Student: The target is an ImmA/IrrE family metallo-endopeptidase from Carnobacterium maltaromaticum: MTTNRSNIIKNTINNNFKKFGTYDPFLLAKNLKVRIEYCQFNGNPLGKAFCHDVFPTIMLDYSIKNDPQEFFICAHELCHILNHSHAKSLYKLNQFAKANMEIEANYFASELVIEDFKQSYNKYPDNFEEIQKNYGVPNNLIENFF

The starting binder is an antibody Fv: VH: QVQLQESGPGLVKPSETLSLTCTVSGGNLDHRRFSWGWIRQPPGKGLEWIGSINGRGNTYYNPSLKSRVTISVDTSKNQFSLKMNSMTAADTAVYYCARAAYVYSPSLGGGTTVLIEYWGQGTLVTVSS VL: QSALTQPPSVSGAPGQRVAISCTGSSAYSLANKAVHWYQQLPRTAPKLLIYGNNKRPSGVPDRFSGSQSGTSASLVITGLQPEDEADYFCQSYDSSTRAFVFGTGTKVTVL

This is the structural model for those sequences.
């Protein structure tokens, strides 16, 4: 993750907050006219972005409907819609480009989690357990927070 | 910091409609991680869940009260409201609004639960002729 | 009718241990469900005391502990203090109906 890419992502998040007053990816999607639909993926994947020209859509697996995990997964897919749609639709992606896009989506989602937690609880999370309880973030992403 | 404040009449006549409003500061009502509830406590008695509304606008009610309860949201004022028709003396209680979070509980197999994180101060509603 | 039953009252002298049970019914079982506990001091709103069966929020003394076994949950207060005199409520969640399910409440008296 380059410093330039991380700054672009942070600026996108801050600008959306100034405009819409929220870090919640569901409210961001609504304001950005991104559709959210639920479908039967049977847990794999938990989410998928469809970068339509007219109806960009985030598809979430039914297993996470009404589950704390849906925040992070929705945020991850929203990043693909906002930041990766051109690359995915125009080019065959090699393995490293796909991996970098996933790292960026996890970083974007992690930054939204941090800001939403700060807004919701008026403090930085004390430990990763608070993140897991409220957002269901996978353990392998602890370095995005601490 | 999130704060909740109940407002409405403290006295209601039998058969009339109770209308209470909860004003929320420091949080958004349409945030999907949260549920917004009404809970009452008759004097000297226990807590009874009346109903809740989530960030999607879906409402859920206690089955014993469902026929006469409506919960609604006004996002422009950051308020959610309770209407309860056909009030009787048995409805005399302290009424609380609350913010609850949907969370994981990893104990005993895990799963999603609701945790009431913030309570309003409560408002006494007396039903008297 | 509460779906969760608690003893109406328990008492203890300062420094003693008291325990409060919270049990389900045939209509609502606590098996594999999280239980939360709230303390309600006189003439105040309830306040979160224990969540997720056994987790203490910041600022709650370690003399408060919770557990869940089978279809029953328990709140234990060790080293009982005069300020612990309050009503205590367990709470669970029925995900199928989205109902907040409260216990009947227990008054703790410090002798």
């Amino acid at each position: 993750m380059t410093t330039n890419r991380s700054n672009i992502i942070k600026n996108t998040i801050n600008n959306n907050f100034k405009k819409f007053g929220t870090y919640d990816p569901f409210l961001l999607a609504k304001n950005l006219k991104v559709r959210i639909e639920y479908c039967q993926f049977n847990g794999n994947p938990l989410g998928k972005a469809f970068c339509h020209d007219v109806f960009p859509t985030i598809m979430l697996d039914y297993s996470i409907k009404n589950d704390p995990q849906e925040f992070f997964i929705c945020a991850h897919e929203l990043c693909h819609i906002l930041n990766h749609s051109h690359a995915k639709s125009l080019y065959k992606l090699n393995q490293f480009a796909k991996a970098n896009m996933e790292i960026e989506a996890n970083y974007f989602a992690s930054e939204l989690v941090i800001e939403d937690f700060k807004q919701s609880y008026n403090k930085y999370p004390d430990n990763f357990e608070e993140i897991q309880k409220n957002y269901g973030v996978p353990n392998n992403l602890i370095e995005n927070f601490f | 910091q999130v704060q909740l404040q109940e407002s409405g009449p403290g006295l209601v006549k039998p058969s009339e409609t109770l209308s209470l409003t909860c004003t929320v500061s420091g949080g958004n009502l349409d945030h999907r991680r949260f549920s917004w509830g009404w809970i009452r406590q008759p004097p000297g008695k226990g807590l009874e869940w009346i109903g809740s509304i989530n960030g999607r606008g879906n409402t859920y009610y206690n089955p014993s009260l469902k026929s006469r309860v409506t919960i609604s949201v006004d996002t422009s004022k950051n308020q959610f409201s309770l209407k309860m028709n056909s009030m009787t003396a048995a409805d005399t209680a302290v009424y609380y609004c609350a913010r609850a979070a949907y969370v994981y509980s990893p104990s005993l197999g895990g799963g999603t639960t609701v945790l009431i994180e913030y309570w309003g101060q409560g408002t006494l509603v007396t039903v008297s002729s | 009718q509460s779906a969760l039953t608690q003893p109406p009252s328990v008492s203890g002298a300062p420094g003693q241990r008291v325990a409060i049970s919270c049990t389900g019914s045939s209509a609502y079982s606590l098996a594999n469900k999280a239980v939360h506990w709230y303390q309600q001091l006189p003439r105040t709103a309830p306040k979160l005391l224990i969540y997720g069966n056994n987790k203490r929020p910041s600022g709650v003394p370690d003399r408060f502990s919770g557990s869940q076994s089978g279809t029953s949950a328990s709140l234990v207060i060790t080293g009982l203090q005069p300020e612990d005199e309050a009503d205590y409520f367990c709470q669970s969640y029925d995900s199928s109906t989205r109902a907040f399910v409260f216990g009947t409440g227990t008054k703790v008296t410090v002798l």

Where do they meet?

Tutor: On a mostly helical surface. CDR-H1 lies against target Asp24, Phe71, Asp116 and Ser120, while CDR-H3 reaches Pro68 and Lys133. Binder residues carry H: or L: for heavy or light chain, and unprefixed residues are the target's. Numbering is sequential along each chain. Every structure and binding verdict here comes from computation, not experiment.

Student: Each trial modifies the best design so far, the parent. What happens with H:H31D and H:R56H?

Tutor: H:His31 rests against Asp24, Phe71 and Asp116, hydrogen-bonding to the last. H:Arg56 hydrogen-bonds to Asn66 and forms a salt bridge with Glu70. The pair is predicted to be strongly deleterious, leaving no reliable binding mode. A carboxylate between Asp24 and Asp116 may be repelled, though neither replacement is tested alone.

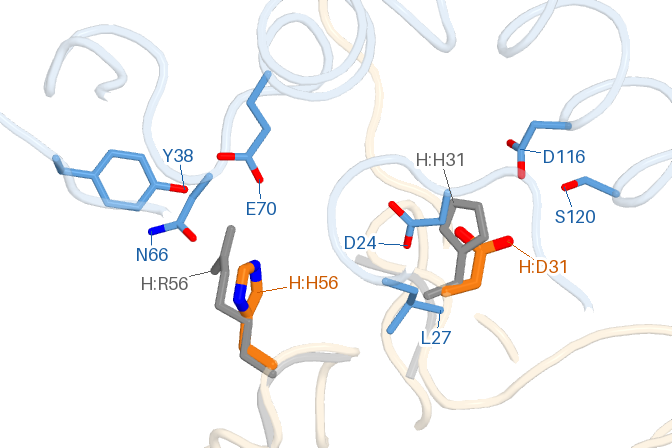
H:H31D and H:R56H overlaid on the parent's pose, old side chains gray and new orange, with target Asp24, Glu70 and Asp116 blue. Throughout, dashed lines are the polar contacts of just the one model drawn; the description keeps to bonds found in a majority of the models.

Student: What about H:R32V with H:V103I?

Tutor: H:Arg32 contacts Phe26 and hydrogen-bonds to Tyr38 and, through its backbone, Asp24. H:Val103 leans on Lys133. This variant is predicted to bind better and becomes the parent. H:Val32 keeps the backbone bond and nestles against Asp24 and Phe26, H:Ile103 stays on Lys133, and H:Arg56 takes over bonding to Tyr38. Some packing against Asp116 and Pro68 is lost. Improved nonpolar fit at either position could explain the gain.

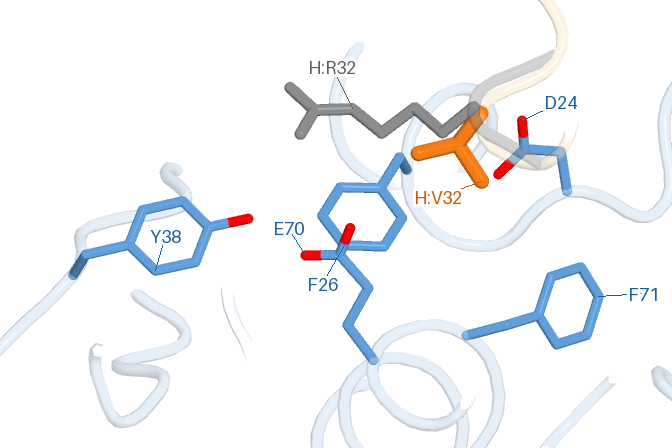
H:R32V beside target Asp24, Phe26 and Tyr38.

Student: And L:Y51W?

Tutor: The framework residue L:Tyr51 lies against Lys133. The replacement is predicted to be beneficial and is carried forward. Tryptophan keeps that contact, and H:Tyr104 gains packing with Pro68 and Gln69. The broader ring probably covers more of the lysine's long side chain.

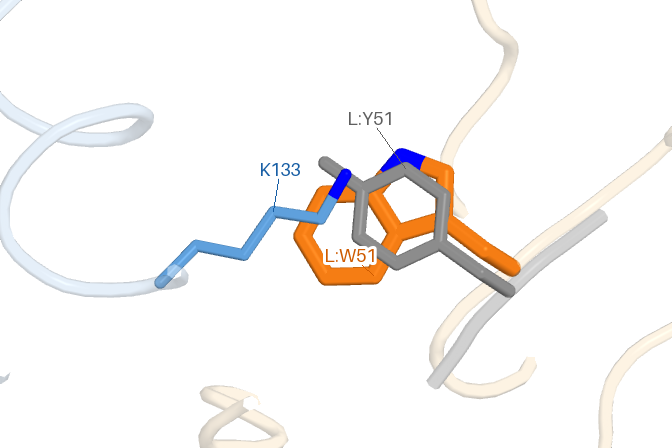
L:Y51W beside target Lys133.

Student: How do H:I103L and H:T112A fare?

Tutor: H:Ile103 contacts Lys133, and H:Thr112 contacts Pro68. The result is a far poorer predicted binder, with no trustworthy placement on the target. Both replacements remove beta-branching, which might help shape CDR-H3.

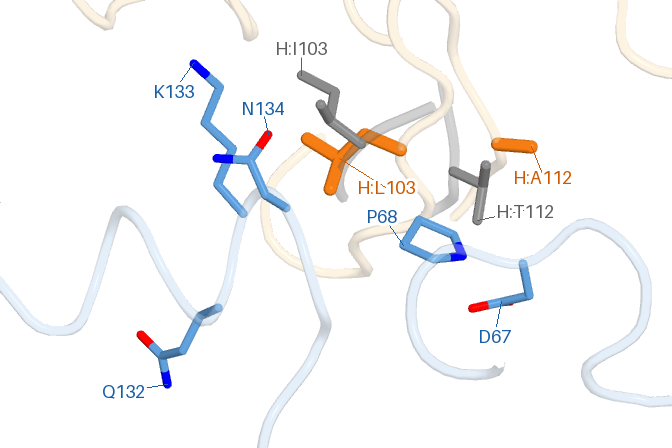
H:I103L and H:T112A overlaid on the parent's pose near target Pro68 and Lys133.

Student: What of H:V32F with H:E117L?

Tutor: H:Val32 sits against Asp24 and Phe26, while H:Glu117 touches and hydrogen-bonds to Tyr121. Predicted binding is much worse, and the complex becomes uncertain. Phenylalanine may crowd its site, and leucine's side chain cannot hydrogen-bond. Either could be responsible.

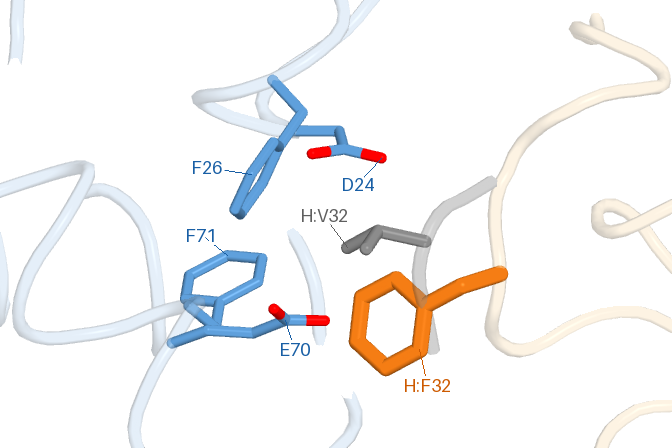
H:V32F near target Asp24, Phe26 and Phe71.

Student: And H:R99F with H:P106D?

Tutor: H:Arg99 only grazes Ser120 and Tyr121, as H:Pro106 does Glu129. Together the replacements are predicted to be highly deleterious, and no convincing complex emerges. Such faint contacts don't explain that, although losing proline could alter the loop's shape.

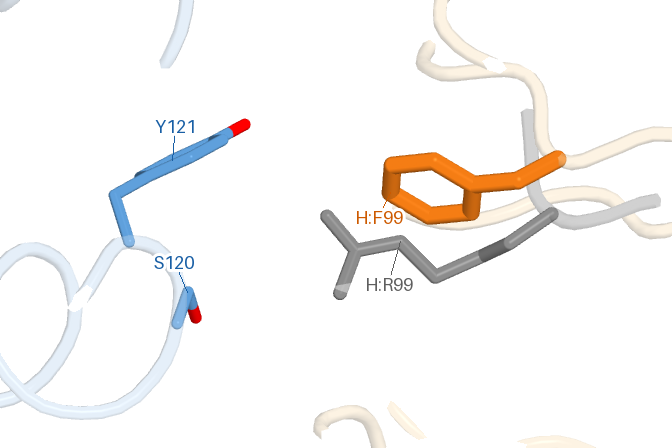
H:R99F beside target Ser120 and Tyr121.

Student: What do H:I103F and H:E117I do?

Tutor: In the parent, H:Ile103 meets Lys133 and H:Glu117 bonds to Tyr121. The variant is predicted to bind far worse. The antibody shifts, putting H:Phe103 against target Phe117, Tyr121, Glu130 and Asn134, and H:Ile117 against Ser120 and Tyr121. H:Asn28 and H:Asp30 gain contacts, but H:His31 loses Phe71 and H:Val32 loses Asp24. The new contacts apparently cannot make up for the disturbed arrangement.

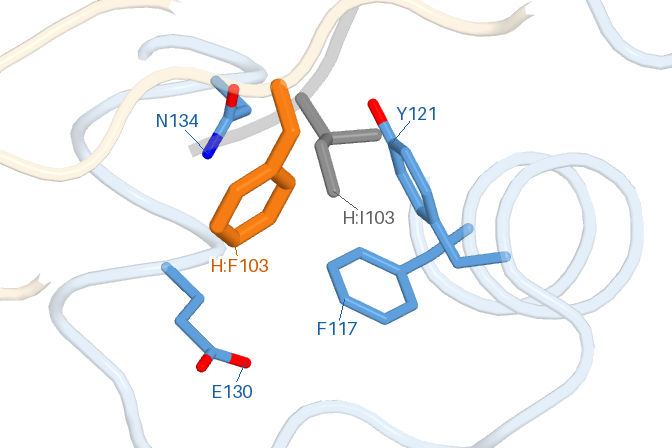
H:I103F near target Phe117, Tyr121, Glu130 and Asn134, with the parent overlaid on the new pose.

Student: How about H:H31E with H:I103L?

Tutor: H:His31 touches Asp24 and Phe71 and bonds to Asp116, while H:Ile103 rests on Lys133. This is a much poorer predicted binder, without a dependable orientation. Repulsion between acids is again plausible, but H:I103L also appears in an earlier losing pair, so the cause stays ambiguous.

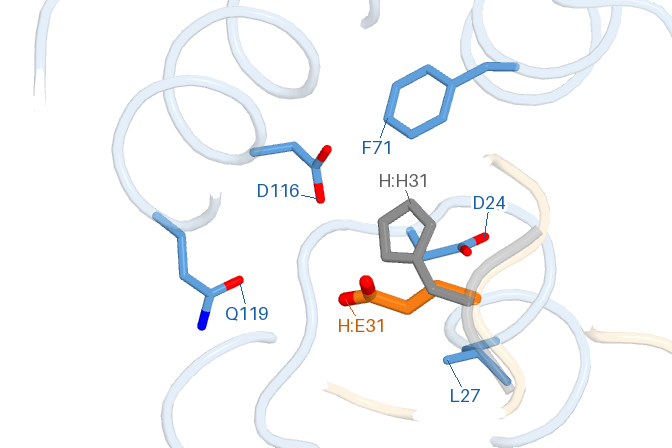
H:H31E among target Asp24, Phe71 and Asp116.

Student: And H:F34L?

Tutor: H:Phe34 lies against Ser120. This replacement alone is predicted to be strongly deleterious, with no credible docking. Leucine is also hydrophobic, so the ring's size or flatness probably matters, either against the target or in supporting CDR-H1.

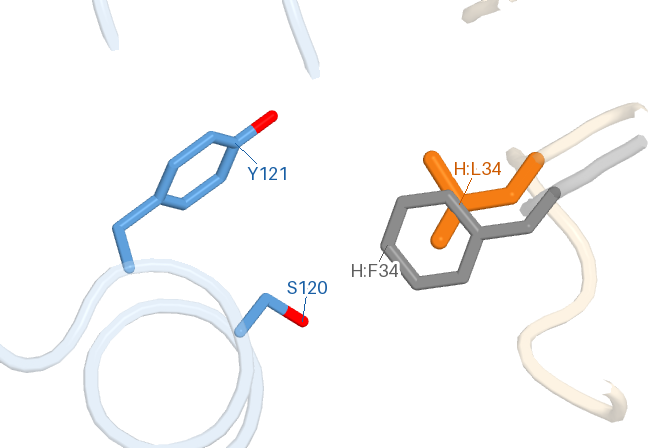
H:F34L beside target Ser120 and Tyr121.

Student: What happens with H:N28Y and H:R99Y?

Tutor: H:Asn28 brushes Gly21 and Thr22, and H:Arg99 brushes Ser120 and Tyr121. The pair is predicted to bind much worse and cannot be placed reliably. Both trials with an aromatic replacing H:Arg99 go badly, hinting that rings fit poorly there, but each includes another replacement.

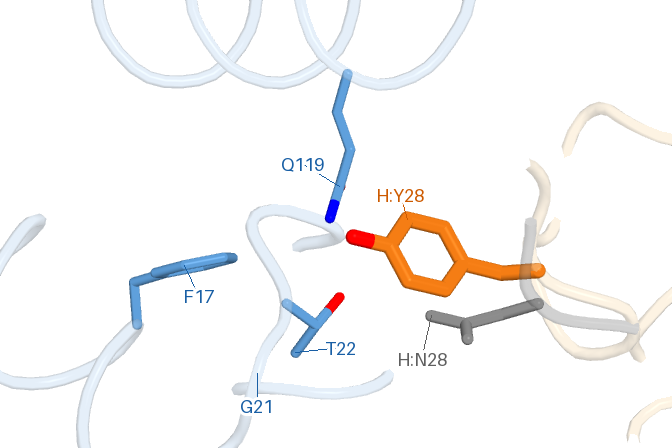
H:N28Y overlaid on the parent's pose near target Gly21 and Thr22.

Student: What about H:R33S?

Tutor: H:Arg33 lies against Phe71 and Tyr135, forms a salt bridge with Asp116, and hydrogen-bonds to Ser120 and Tyr135. Serine is predicted to be severely deleterious, leaving the binding mode unresolved. Short and uncharged, it presumably cannot replace arginine's reach or its pairing with the acid.

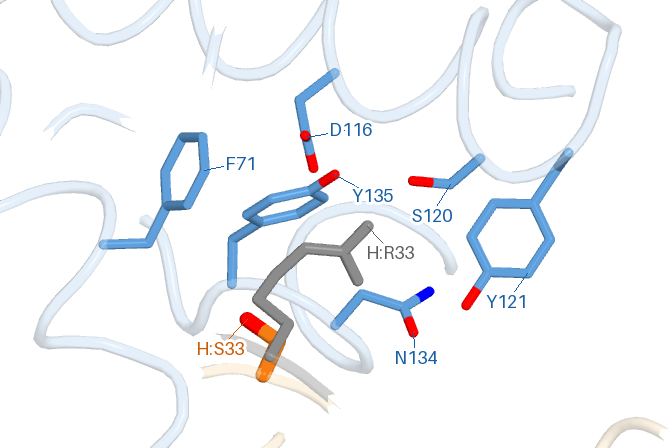
H:R33S overlaid on the parent's pose among target Phe71, Asp116, Ser120 and Tyr135.

Student: And H:Y102F with L:R98V?

Tutor: H:Tyr102 scarcely reaches Pro68 and Asn134, and L:Arg98 rests on Asn66. The combination is predicted to be neutral, so the parent stays. H:Phe102 keeps the same faint contacts, while L:Val98 has no persistent partner on the target. The hydroxyl and the arginine's packing both seem dispensable.

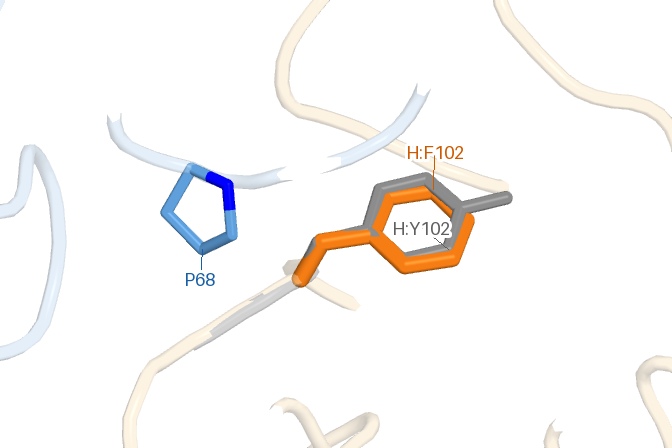
H:Y102F beside target Pro68.

Student: How does H:R56N fare?

Tutor: H:Arg56 hydrogen-bonds to Tyr38 and Asn66 and pairs with Glu70. Predicted binding is about the same, and the replacement is not kept. Asparagine merely skims Asn66, so those polar bonds may add little net benefit, perhaps because water competes for them. That points suspicion toward H:H31D in the first trial, without clearing H:R56H.

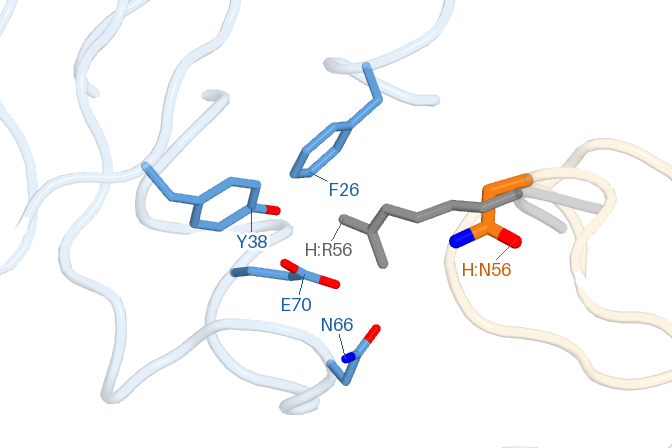
H:R56N near target Tyr38, Asn66 and Glu70.

Student: What of H:Y102D with H:Y104F?

Tutor: H:Tyr102 grazes Pro68 and Asn134. H:Tyr104 fits against Asp67, Pro68, Gln69 and Gly136, hydrogen-bonds to Asp67 and Gln69, and bonds backbone to backbone with Lys133. The variant is a far poorer predicted binder. H:Phe104 retains only Pro68 and the backbone bond, while H:Asp102 lightly touches Asn66, Pro68 and Lys133. The hydroxyl of H:Tyr104 likely anchors its ring, though the new aspartate may also hurt.

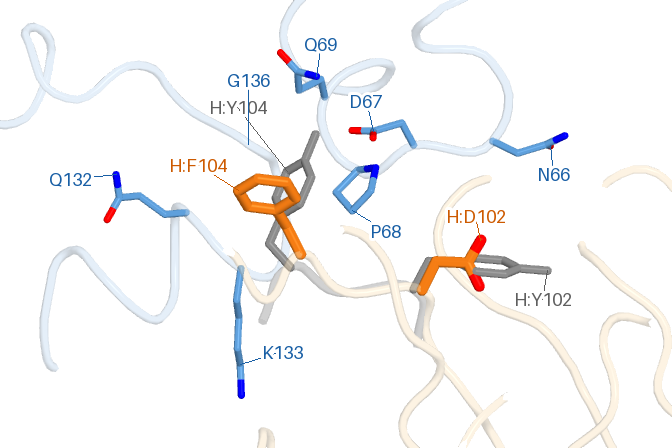
H:Y102D and H:Y104F near target Asp67, Pro68, Gln69 and Lys133.

Student: And H:L115E with L:P57Q?

Tutor: H:Leu115 hardly reaches Lys133, and L:Pro57 makes no lasting target contact. This pair is predicted to bind better and becomes the parent. H:Glu115 forms a salt bridge with Lys133, L:Gln57 brushes that lysine, and H:Arg99 gains a hydrogen bond to the Ser120 backbone. Charge pairing is a plausible reason, but the replacements' contributions are not separated.

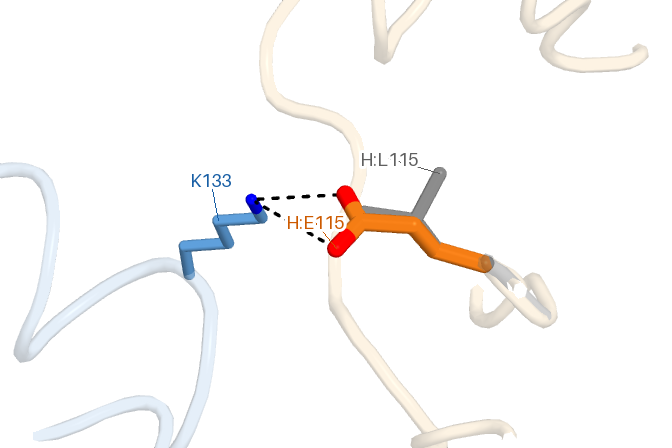
H:L115E beside target Lys133.

Student: What do H:H31Y and H:E115L do?

Tutor: H:His31 still contacts Asp24, Phe71 and Asp116, and H:Glu115 pairs with Lys133. The predicted effect is strongly deleterious, with no well-defined complex. Leucine cannot make the salt bridge, but earlier parents dock with leucine there, so the bulkier tyrosine is suspect too.

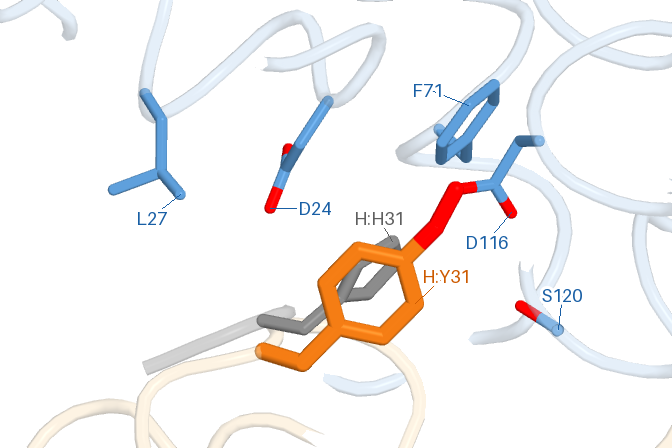
H:H31Y among target Asp24, Phe71 and Asp116.

Student: How about H:I103E with H:Y104V?

Tutor: H:Ile103 leans on Lys133. H:Tyr104 contacts Asp67, Pro68, Gln69 and Gly136, with hydrogen bonds to Gln69 and the Lys133 backbone. The variant is predicted to bind far worse. H:Glu103 keeps the packing and adds a salt bridge to Lys133, but H:Val104 holds only Pro68 and the backbone bond, and H:Thr112 loses its hydrogen bond to Asp67. Losing tyrosine may outweigh the new charge pair.

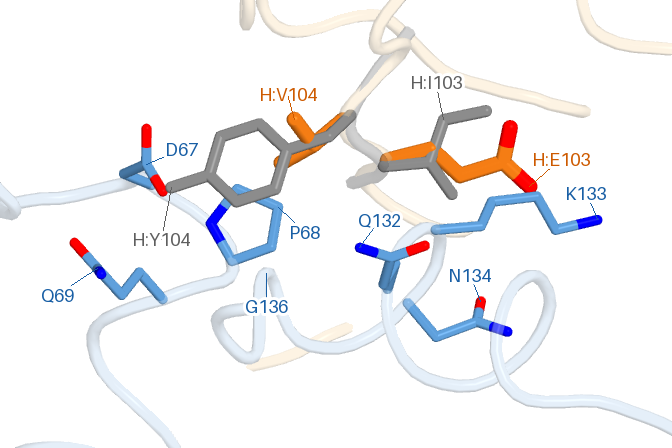
H:I103E and H:Y104V near target Asp67, Pro68, Gln69 and Lys133.

Student: Which design is best overall?

Tutor: The one carrying H:R32V, H:V103I, H:L115E, L:Y51W and L:P57Q, a far better predicted binder than the start: VH: QVQLQESGPGLVKPSETLSLTCTVSGGNLDHVRFSWGWIRQPPGKGLEWIGSINGRGNTYYNPSLKSRVTISVDTSKNQFSLKMNSMTAADTAVYYCARAAYIYSPSLGGGTTVEIEYWGQGTLVTVSS VL: QSALTQPPSVSGAPGQRVAISCTGSSAYSLANKAVHWYQQLPRTAPKLLIWGNNKRQSGVPDRFSGSQSGTSASLVITGLQPEDEADYFCQSYDSSTRAFVFGTGTKVTVL

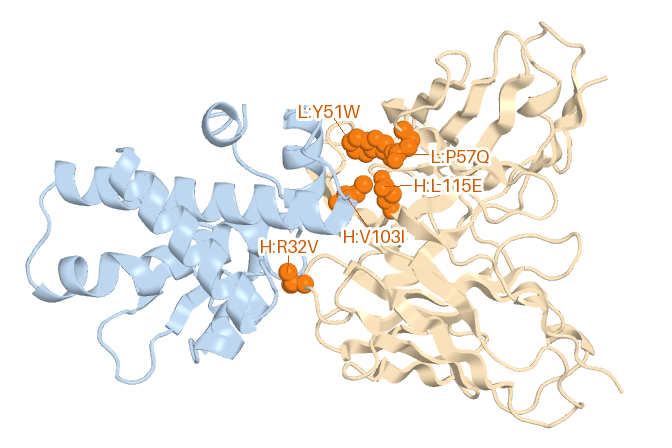
The final complex, target pale blue and binder pale orange, with side chains that differ from the start as orange spheres.

Student: So what does this target want from a binder?

Tutor: In CDR-H1, the predictions favor H:Arg33 paired with Asp116 and aromatic H:Phe34 against Ser120, each supported by a single replacement. Paired trials suggest keeping histidine at H:31, a compact valine at H:32, and H:Tyr104 with its hydroxyl beside Asp67 and Gln69.

Around Lys133, they favor the broad ring of L:Trp51 and, less certainly, beta-branched H:Ile103 and acidic H:Glu115. H:Glu117 seems worth keeping for its bond to Tyr121, whereas H:Arg56 and L:Arg98 look replaceable.

They argue against shortening H:Arg33 or removing the ring of H:Phe34. On paired evidence, they also discourage acids or tyrosine at H:31, aromatics at H:32, H:99 or H:103, and nonpolar side chains at H:117. Extra contacts are not favored when they come at the cost of those made by H:His31, H:Val32 or H:Tyr104.